# Mutating a minibinder against a PIN domain protein

The target is a predicted nucleic acid-binding protein from Bacteroidota that contains a PIN domain.

Target sequence: MNDNVFLDTNILVYSYSFTEKDKQKIARKLIAESNSYISTQVIQELLNTLTKKFGINWDNAKNAARESLQNNSLFVNNEKTIIKACEIAQKYRYSFYDSLIISAAISCNCVMLCSEDLQHGQIIEGKLKIINPFF

Starting binder sequence: GIEEAMKLVKELYELAKKNKDEVLLLFVEEGGKPTPKFYLNPEAKGEEAKKEAYNYMRAIEEMAREMSDEEFEELKKAIEEFLAED

The predicted pose of the binder on its target:
């Protein structure tokens, strides 16, 4: 049985890293070997990072986003996801946008959310475990 | 050839590590031709260090454009193997 795993934006960015070889290997292994999910927010954040931080043109950034959509299952954020994110932000004191990532992971019935930036080991709603896979 | 291109890839890697630069690598298609594209975070380091990295990136891209599709797949595999090394 292969449980659902949700990937934060930084995992996708590391999967393209030239200089962070160890993290790139881990990120690519997660994508290739897991039942991995991302949300519409993760794709938006990926596109923003690629274009604004790394200066990648839109054609190439768009193709990277398409590749991520081919290699991972997509959850489309909706009204319920957004409202749940507010509840998560209030209870766990994450920023709204981090809470929206967590909310999407819960909506996908993921058992694990992989992220470098969130608190490693935290359990959300008794069912989602946040893991830093580079630890 | 592929050996020459890989020498430049490894030199770019060592330069980026020395400078603590963040660099991404995408395999893209430009003008119908598959090409390895390296992207440096532009908020990094001084102009002289960035110029050196860009020179390596341009040289690698130019060499890849001269390759056949078969040669490019060999280069891509070699780069991926290099990144997989411990």
């Amino acid at each position: 049985m292969n449980d659902n795993v949700f990937l934060d934006t930084n995992i996708l960015v590391y999967s393209y890293s030239f200089t962070e070889k160890d993290k790139q290997k881990i990120a690519r292994k997660l994508i290739a070997e897991s039942n991995s999910y991302i949300s519409t927010q993760v794709i938006q954040e990926l596109l923003n990072t690629l274009t604004k931080k790394f200066g990648i043109n839109w054609d190439n950034a768009k193709n990277a986003a398409r590749e991520s959509l081919q290699n991972n299952s997509l959850f489309v954020n909706n009204e319920k996801t957004i409202i749940k994110a507010c509840e998560i932000a209030q209870k766990y004191r994450y920023s709204f946008y981090d809470s929206l990532i967590i909310s999407a992971a819960i909506s996908c019935n993921c058992v694990m959310l992989c992220s470098e930036d969130l608190q490693h080991g935290q359990i959300i709603e008794g069912k989602l475990k946040i893991i830093n896979p580079f630890f | 050839g592929i050996e020459e291109a890989m020498k430049l890839v490894k030199e770019l890697y060592e330069l980026a590590k020395k400078n603590k630069d963040e660099v991404l690598l995408l395999f893209v298609e430009e003008g119908g031709k598959p090409t390895p594209k390296f992207y440096l975070n532009p908020e990094a380091k001084g102009e002289e260090a960035k110029k050196e990295a860009y020179n390596y990136m341009r040289a690698i891209e130019e060499m890849a454009r001269e390759m056949s599709d078969e040669e490019f797949e060999e280069l891509k595999k070699a780069i991926e193997e290099f990144l997989a090394e411990d």

Nothing here has been measured: every structure and every effect on binding is a computed prediction.

## Is there any penalty from the binder mutations Glu22 to Met, Tyr39 to Pro and Leu83 to Trp?

Yes, predicted binding is weaker than for the starting design, which remains the template for further mutations. Met22 loses a salt bridge to the target's Lys53, and Pro39, a poor fit for a strand, gives up target Phe54 and Asn60. Trp83 reaches more of the target, apparently without making up the difference.

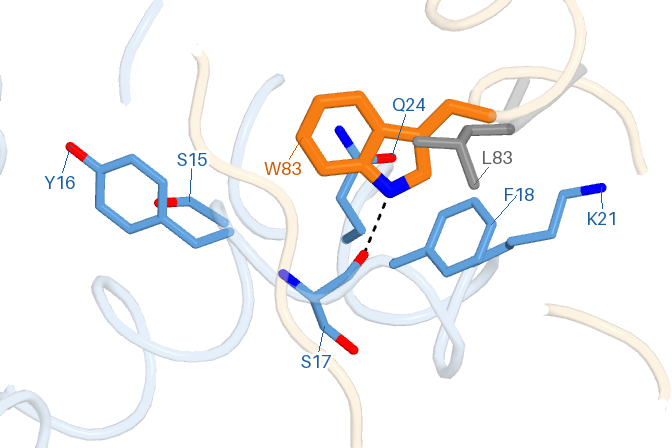
Leu83 to Trp near target Ser17, Phe18 and Gln24, with the old side chain gray, the new one orange and target residues blue. Dashes in these pictures mark polar contacts in a single prediction; the text follows the consensus of the predictions, so the two can differ.

## Should Leu12 to Lys, Tyr13 to Asn and Ala16 to Ser be avoided?

As a set, yes: predicted binding drops sharply. In the binder's first helix, Lys12 only grazes target Phe18, where leucine packed, and Asn13 loses tyrosine's contacts with target Thr19 and Lys21. Polar replacements probably make a poor cover for that phenylalanine's greasy ring.

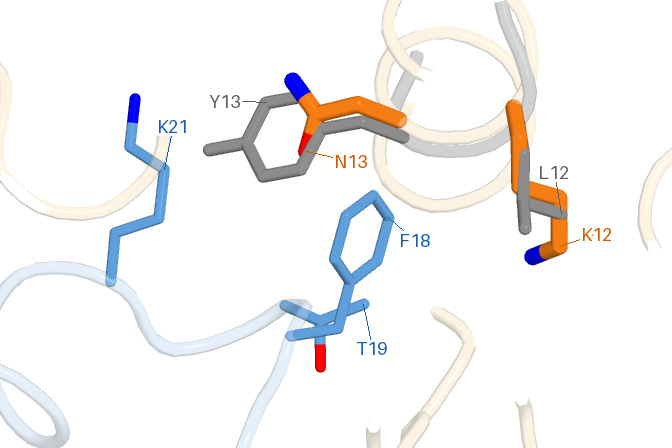
Tyr13 to Asn and Leu12 to Lys beside target Phe18, Thr19 and Lys21.

## What do Ala16 to Val, Glu22 to Gln and Glu30 to Tyr mean for predicted binding?

Decline. Val16 fits more closely against target Thr19, and position 30 had little contact to lose. The likelier cost is in the binder's loop, where uncharged Gln22 still touches target Phe54 but cannot form the salt bridge.

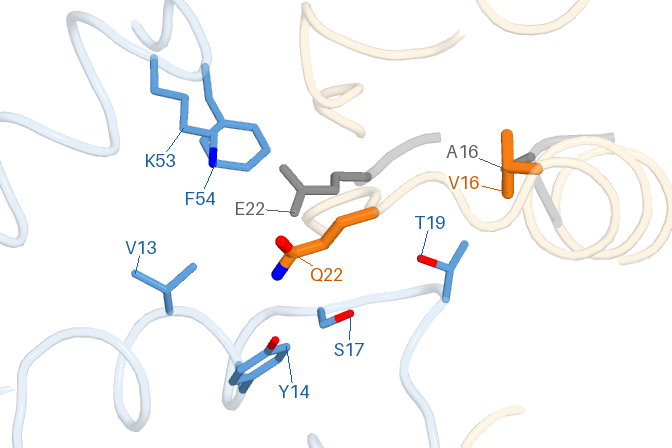
Glu22 to Gln and Ala16 to Val with target Thr19, Lys53 and Phe54.

## How does affinity change with Glu22 to Lys, Leu24 to Ile and Leu26 to Gln?

Predicted affinity falls. Lys22 puts a like charge near target Lys53. On the binder's first strand, Ile24 loses target Val13 and Ser17, while Gln26 trades hydrophobic packing against target Tyr16 and Ile56 for a hydrogen bond to Asn60's backbone. Any of these could contribute.

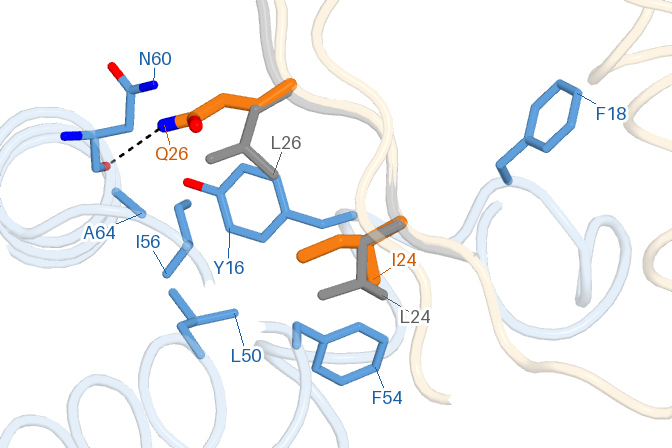
Leu24 to Ile and Leu26 to Gln among target Tyr16, Phe54, Ile56 and Asn60.

## Do Lys17 to Val, Leu24 to Phe and Leu26 to Ser carry a penalty?

Yes, a large predicted one. Val17 drops lysine's hydrogen bond to the backbone of target Thr19, and little Ser26 no longer reaches target Tyr16 or Ile56. Phe24 picks up target Leu50 and Ile56 but leaves Val13 and Ser17, so extra bulk seems not to replace the lost packing.

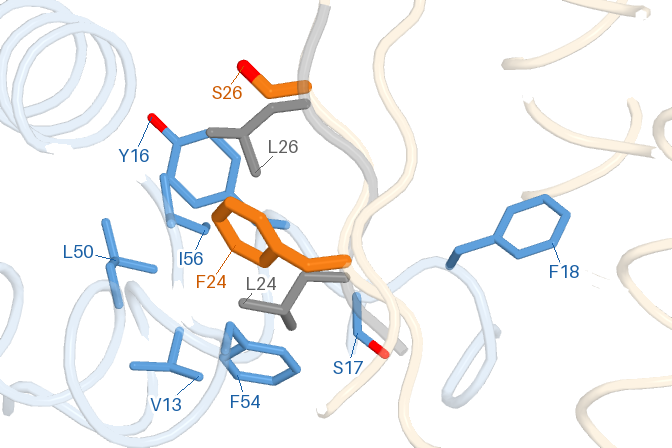
Leu24 to Phe and Leu26 to Ser facing target Tyr16, Leu50, Phe54 and Ile56.

## Should Tyr13 to His, Ala16 to Val and Pro42 to Lys be avoided?

No, they boost predicted binding, and this design becomes the template. His13 hydrogen bonds to the backbone of target Phe18 and Thr19, where tyrosine only packed. Val16 rests against both, whereas alanine merely brushed Thr19.

Lys42 forms a backbone hydrogen bond with target Lys53, plausibly because it has the amide hydrogen that proline lacks. The three mutations arrive together, so none can claim the credit alone.

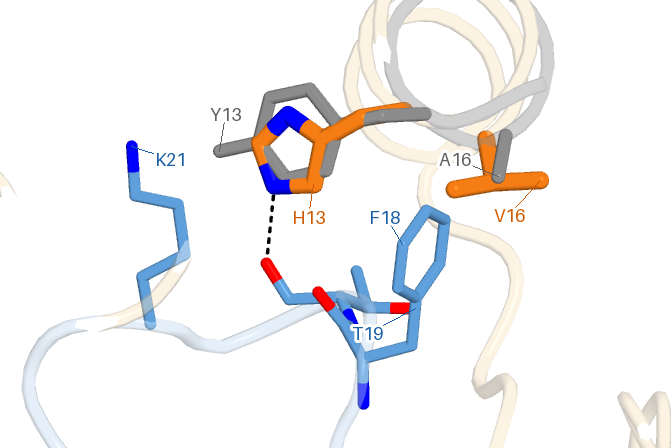
Tyr13 to His and Ala16 to Val beside target Phe18, Thr19 and Lys21.

## Which word describes the predicted effect of Lys17 to Asn, Tyr39 to Leu and Leu83 to Gln?

Weakening. Asn17 loses the salt bridge that the new template makes with target Glu20. Leu39 keeps its hydrophobic contacts but has no hydroxyl for target Asn60. Gln83 exchanges packing against target Phe18 and Lys21 for a hydrogen bond to Ser17's backbone.

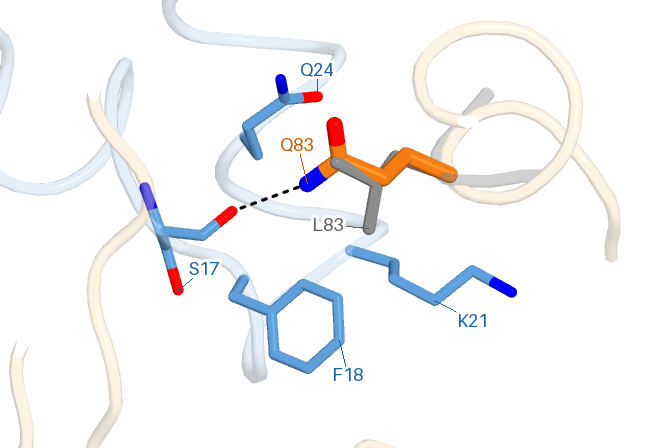
Leu83 to Gln near target Ser17, Phe18 and Lys21.

## What happens to affinity with Asp21 to Lys, Pro36 to Leu and Lys51 to Glu?

Predicted affinity holds about steady, and the template stays. Binder position 21 bonds to target Thr19 through its backbone, which may explain why reversing its charge is tolerated. Positions 36 and 51 have no lasting target contact before or after.

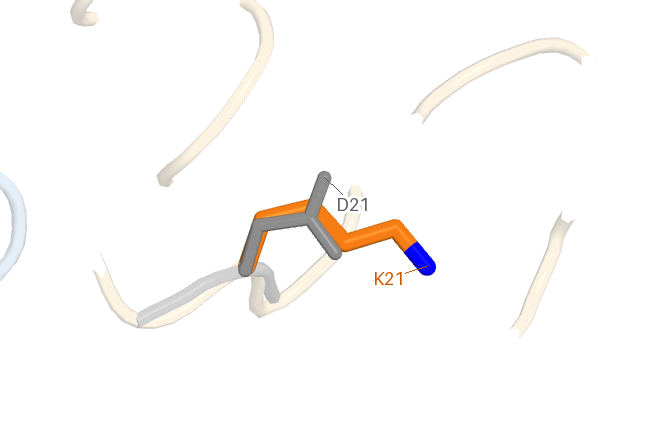
Asp21 to Lys on the binder, with no target residue close enough to draw.

## Is there a cost to Leu24 to Glu, Leu25 to Tyr and Leu40 to Phe?

Yes, the predicted cost is severe, and the binder cannot be placed reliably on the target. That leaves no new contacts to inspect. One possible cause is the charge at position 24, where leucine sat among the target's Val13, Tyr16 and Phe54.

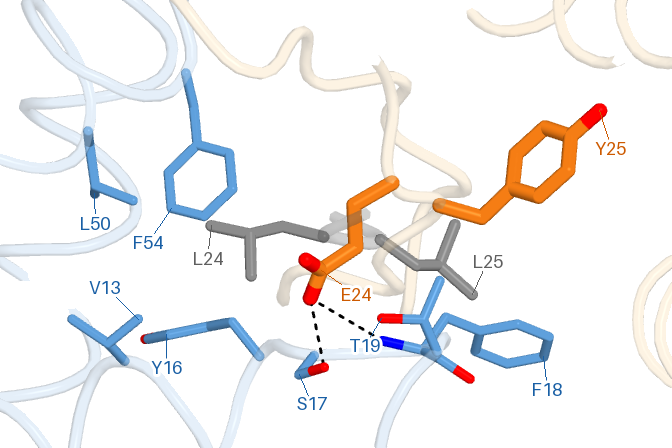
Leu24 to Glu and Leu25 to Tyr with target Val13, Tyr16, Phe18 and Phe54.

## Should a designer avoid Glu22 to Leu, Phe38 to Tyr and Leu83 to Lys?

In combination, yes: modelled binding falls steeply. Tyr38 preserves the contact with target Phe18, but Lys83 abandons it, and Leu22 cannot pair with target Lys53. A new salt bridge from binder Glu80 to target Arg28 does not rescue the design.

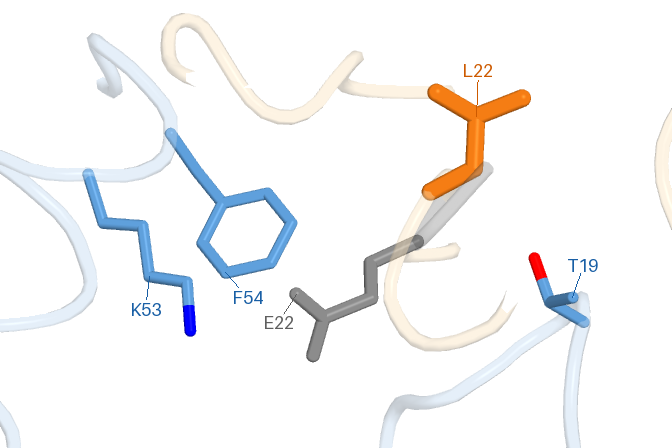
Glu22 to Leu near target Thr19, Lys53 and Phe54.

## In brief, what follows from Leu12 to Gly, Glu22 to Ile and Lys42 to Met?

A large predicted decline. Gly12 has no side chain to lay against target Phe18 and may loosen its helix, while Ile22 forfeits the salt bridge. Met42 retains the backbone bond to target Lys53, making it a less likely culprit.

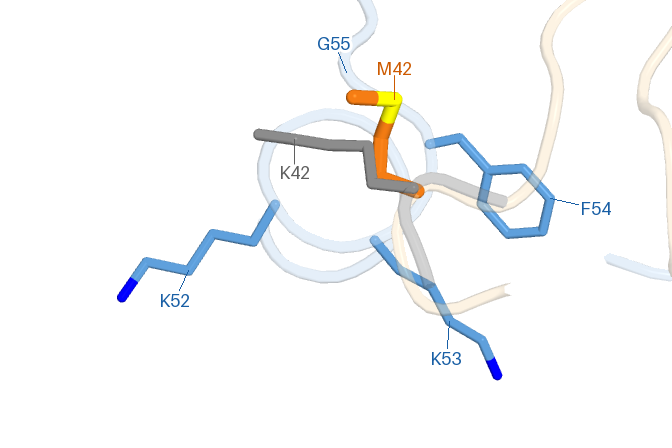
Lys42 to Met alongside target Lys53, Phe54 and Gly55.

## How does affinity respond to His13 to Tyr, Asp21 to Met and Leu25 to Val?

Predicted affinity hardly moves, so the template is kept. Tyr13 packs against target Phe18 and Thr19 without histidine's hydrogen bonds, while Met21 and Val25 preserve their backbone bonds. Either histidine's bonds matter little or the other mutations offset their loss.

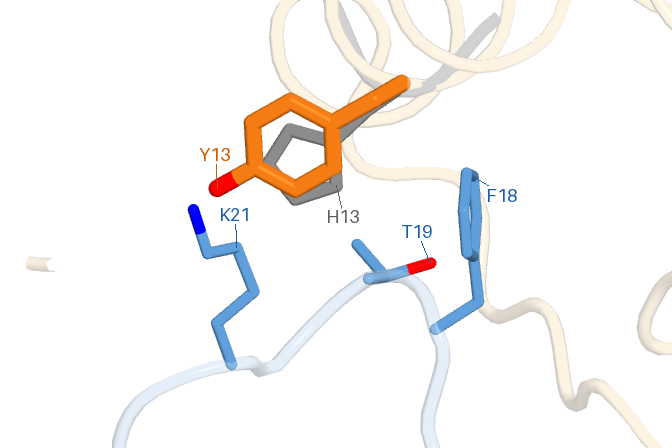
His13 to Tyr beside target Phe18, Thr19 and Lys21.

## Any binding penalty from Asp21 to Ile, Leu25 to Val and Pro36 to Val?

None; the prediction is a gain, and this design becomes the template. The contacts do not explain why. Ile21 and Val25 keep their backbone bonds to target Thr19 and Tyr16, respectively, and Val36 stays off the interface. Valine suits strands, so it might steady the binder's sheet at positions 25 and 36.

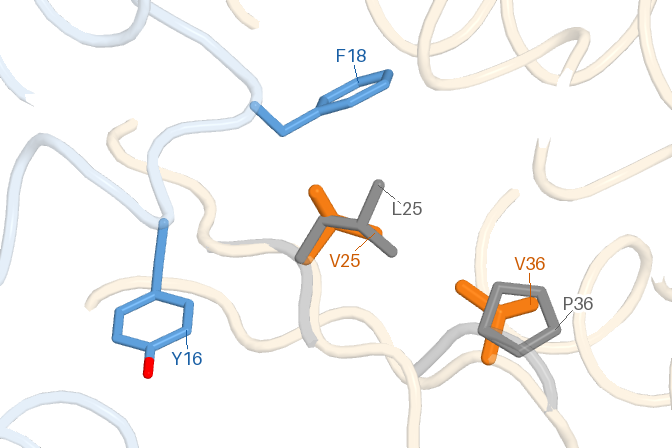
Leu25 to Val and Pro36 to Val with target Tyr16 and Phe18.

## Should Glu22 to Leu, Leu40 to Phe and Leu83 to Tyr be avoided?

Together, yes: computed binding drops. Leu22 again removes the salt bridge, and Phe40 stays as peripheral as leucine was. Tyr83 adds contact with target Gln24, but the binder's His13 and Ala84 lose hydrogen bonds to target Phe18 and Lys25, respectively.

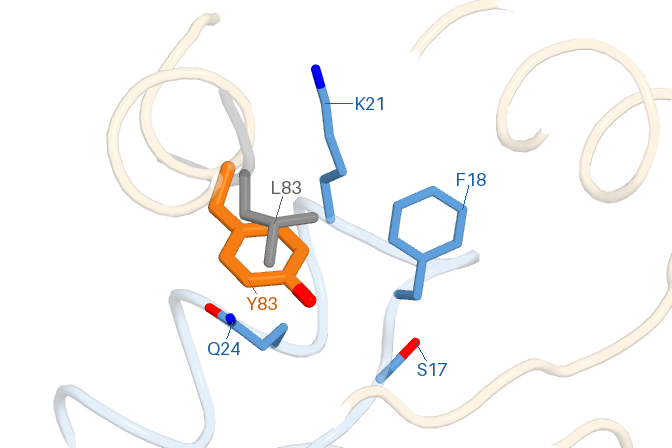
Leu83 to Tyr near target Phe18, Lys21 and Gln24.

## Which word sums up predicted binding after Val16 to Leu, Leu24 to Lys and Tyr39 to Asn?

Collapse. No trustworthy bound arrangement emerges, so only the old contacts offer clues. Binder Leu24 and Tyr39 both lay against target Phe54, and charged or small polar replacements probably suit that hydrophobic patch poorly. Leu16's part is unknown.

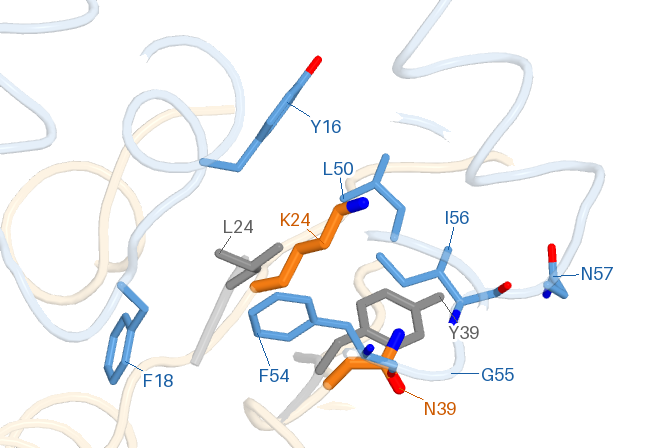
Leu24 to Lys and Tyr39 to Asn, laid onto the template's pose, near target Tyr16, Phe54 and Ile56.

## How does affinity change with Lys37 to Glu, Met57 to Ile and Lys76 to Phe?

Predicted affinity stays roughly level, and the mutations are not kept. Glu37 hydrogen bonds to target Asn60, which lysine only skimmed, while positions 57 and 76 remain out of steady contact. Binder Glu80 also pairs with target Arg28. Competition from water may limit what these polar contacts add.

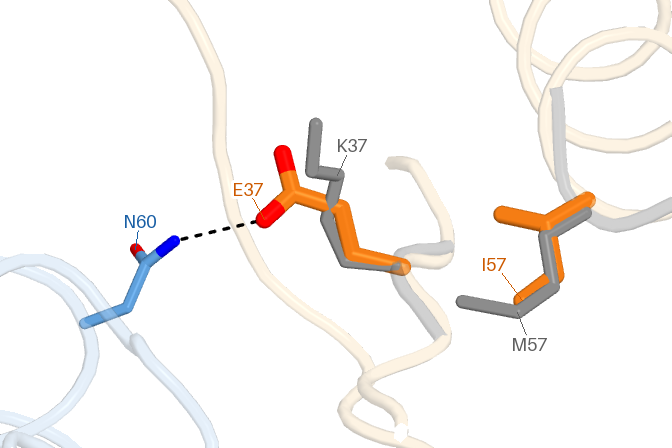
Lys37 to Glu and Met57 to Ile, shown with target Asn60.

## What this target wants from a binder

The best design combines Tyr13 to His, Ala16 to Val and Pro42 to Lys with Asp21 to Ile, Leu25 to Val and Pro36 to Val. It is predicted to bind far better than the start, with a confidently modelled interface.

Final binder sequence: GIEEAMKLVKELHELVKKNKIEVLVLFVEEGGKPTVKFYLNKEAKGEEAKKEAYNYMRAIEEMAREMSDEEFEELKKAIEEFLAED

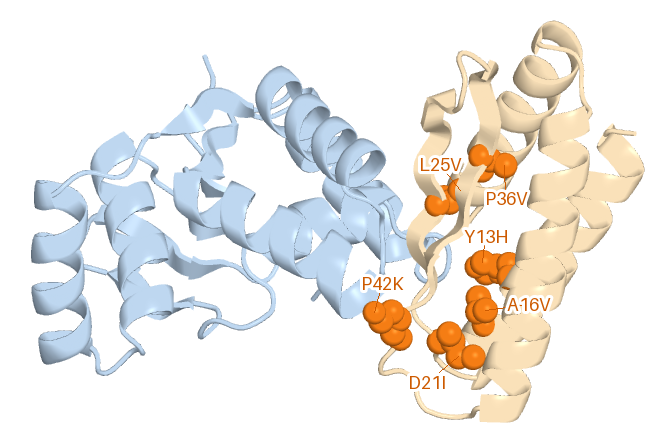
The final complex, with the target pale blue, the binder pale orange and side chains that differ from the start as orange spheres.

Because mutations came in threes, preferences at single positions are inferences. The predictions favor a hydrophobic enclosure for target Phe18, built from binder Val9, Leu12, Val16, Val23, Val25, Phe38 and Leu83, with histidine or tyrosine at position 13. They also favor binder Leu24, Leu26 and Tyr39 across the target's Tyr16, Phe54 and Ile56.

Backbone hydrogen bonds from binder positions 21, 23, 25 and 42 align these patches. Position 21 accepts varied side chains, and position 42 may benefit from losing proline. The favored design also pairs binder Glu22, Lys17 and Asp86 with target Lys53, Glu20 and Lys25, respectively.

The predictions argue against charged or tiny side chains in the hydrophobic patches, and against replacing binder Glu22, Leu24, Tyr39 or Leu83: every design that changes one of those four fares worse, even when it gains new contacts.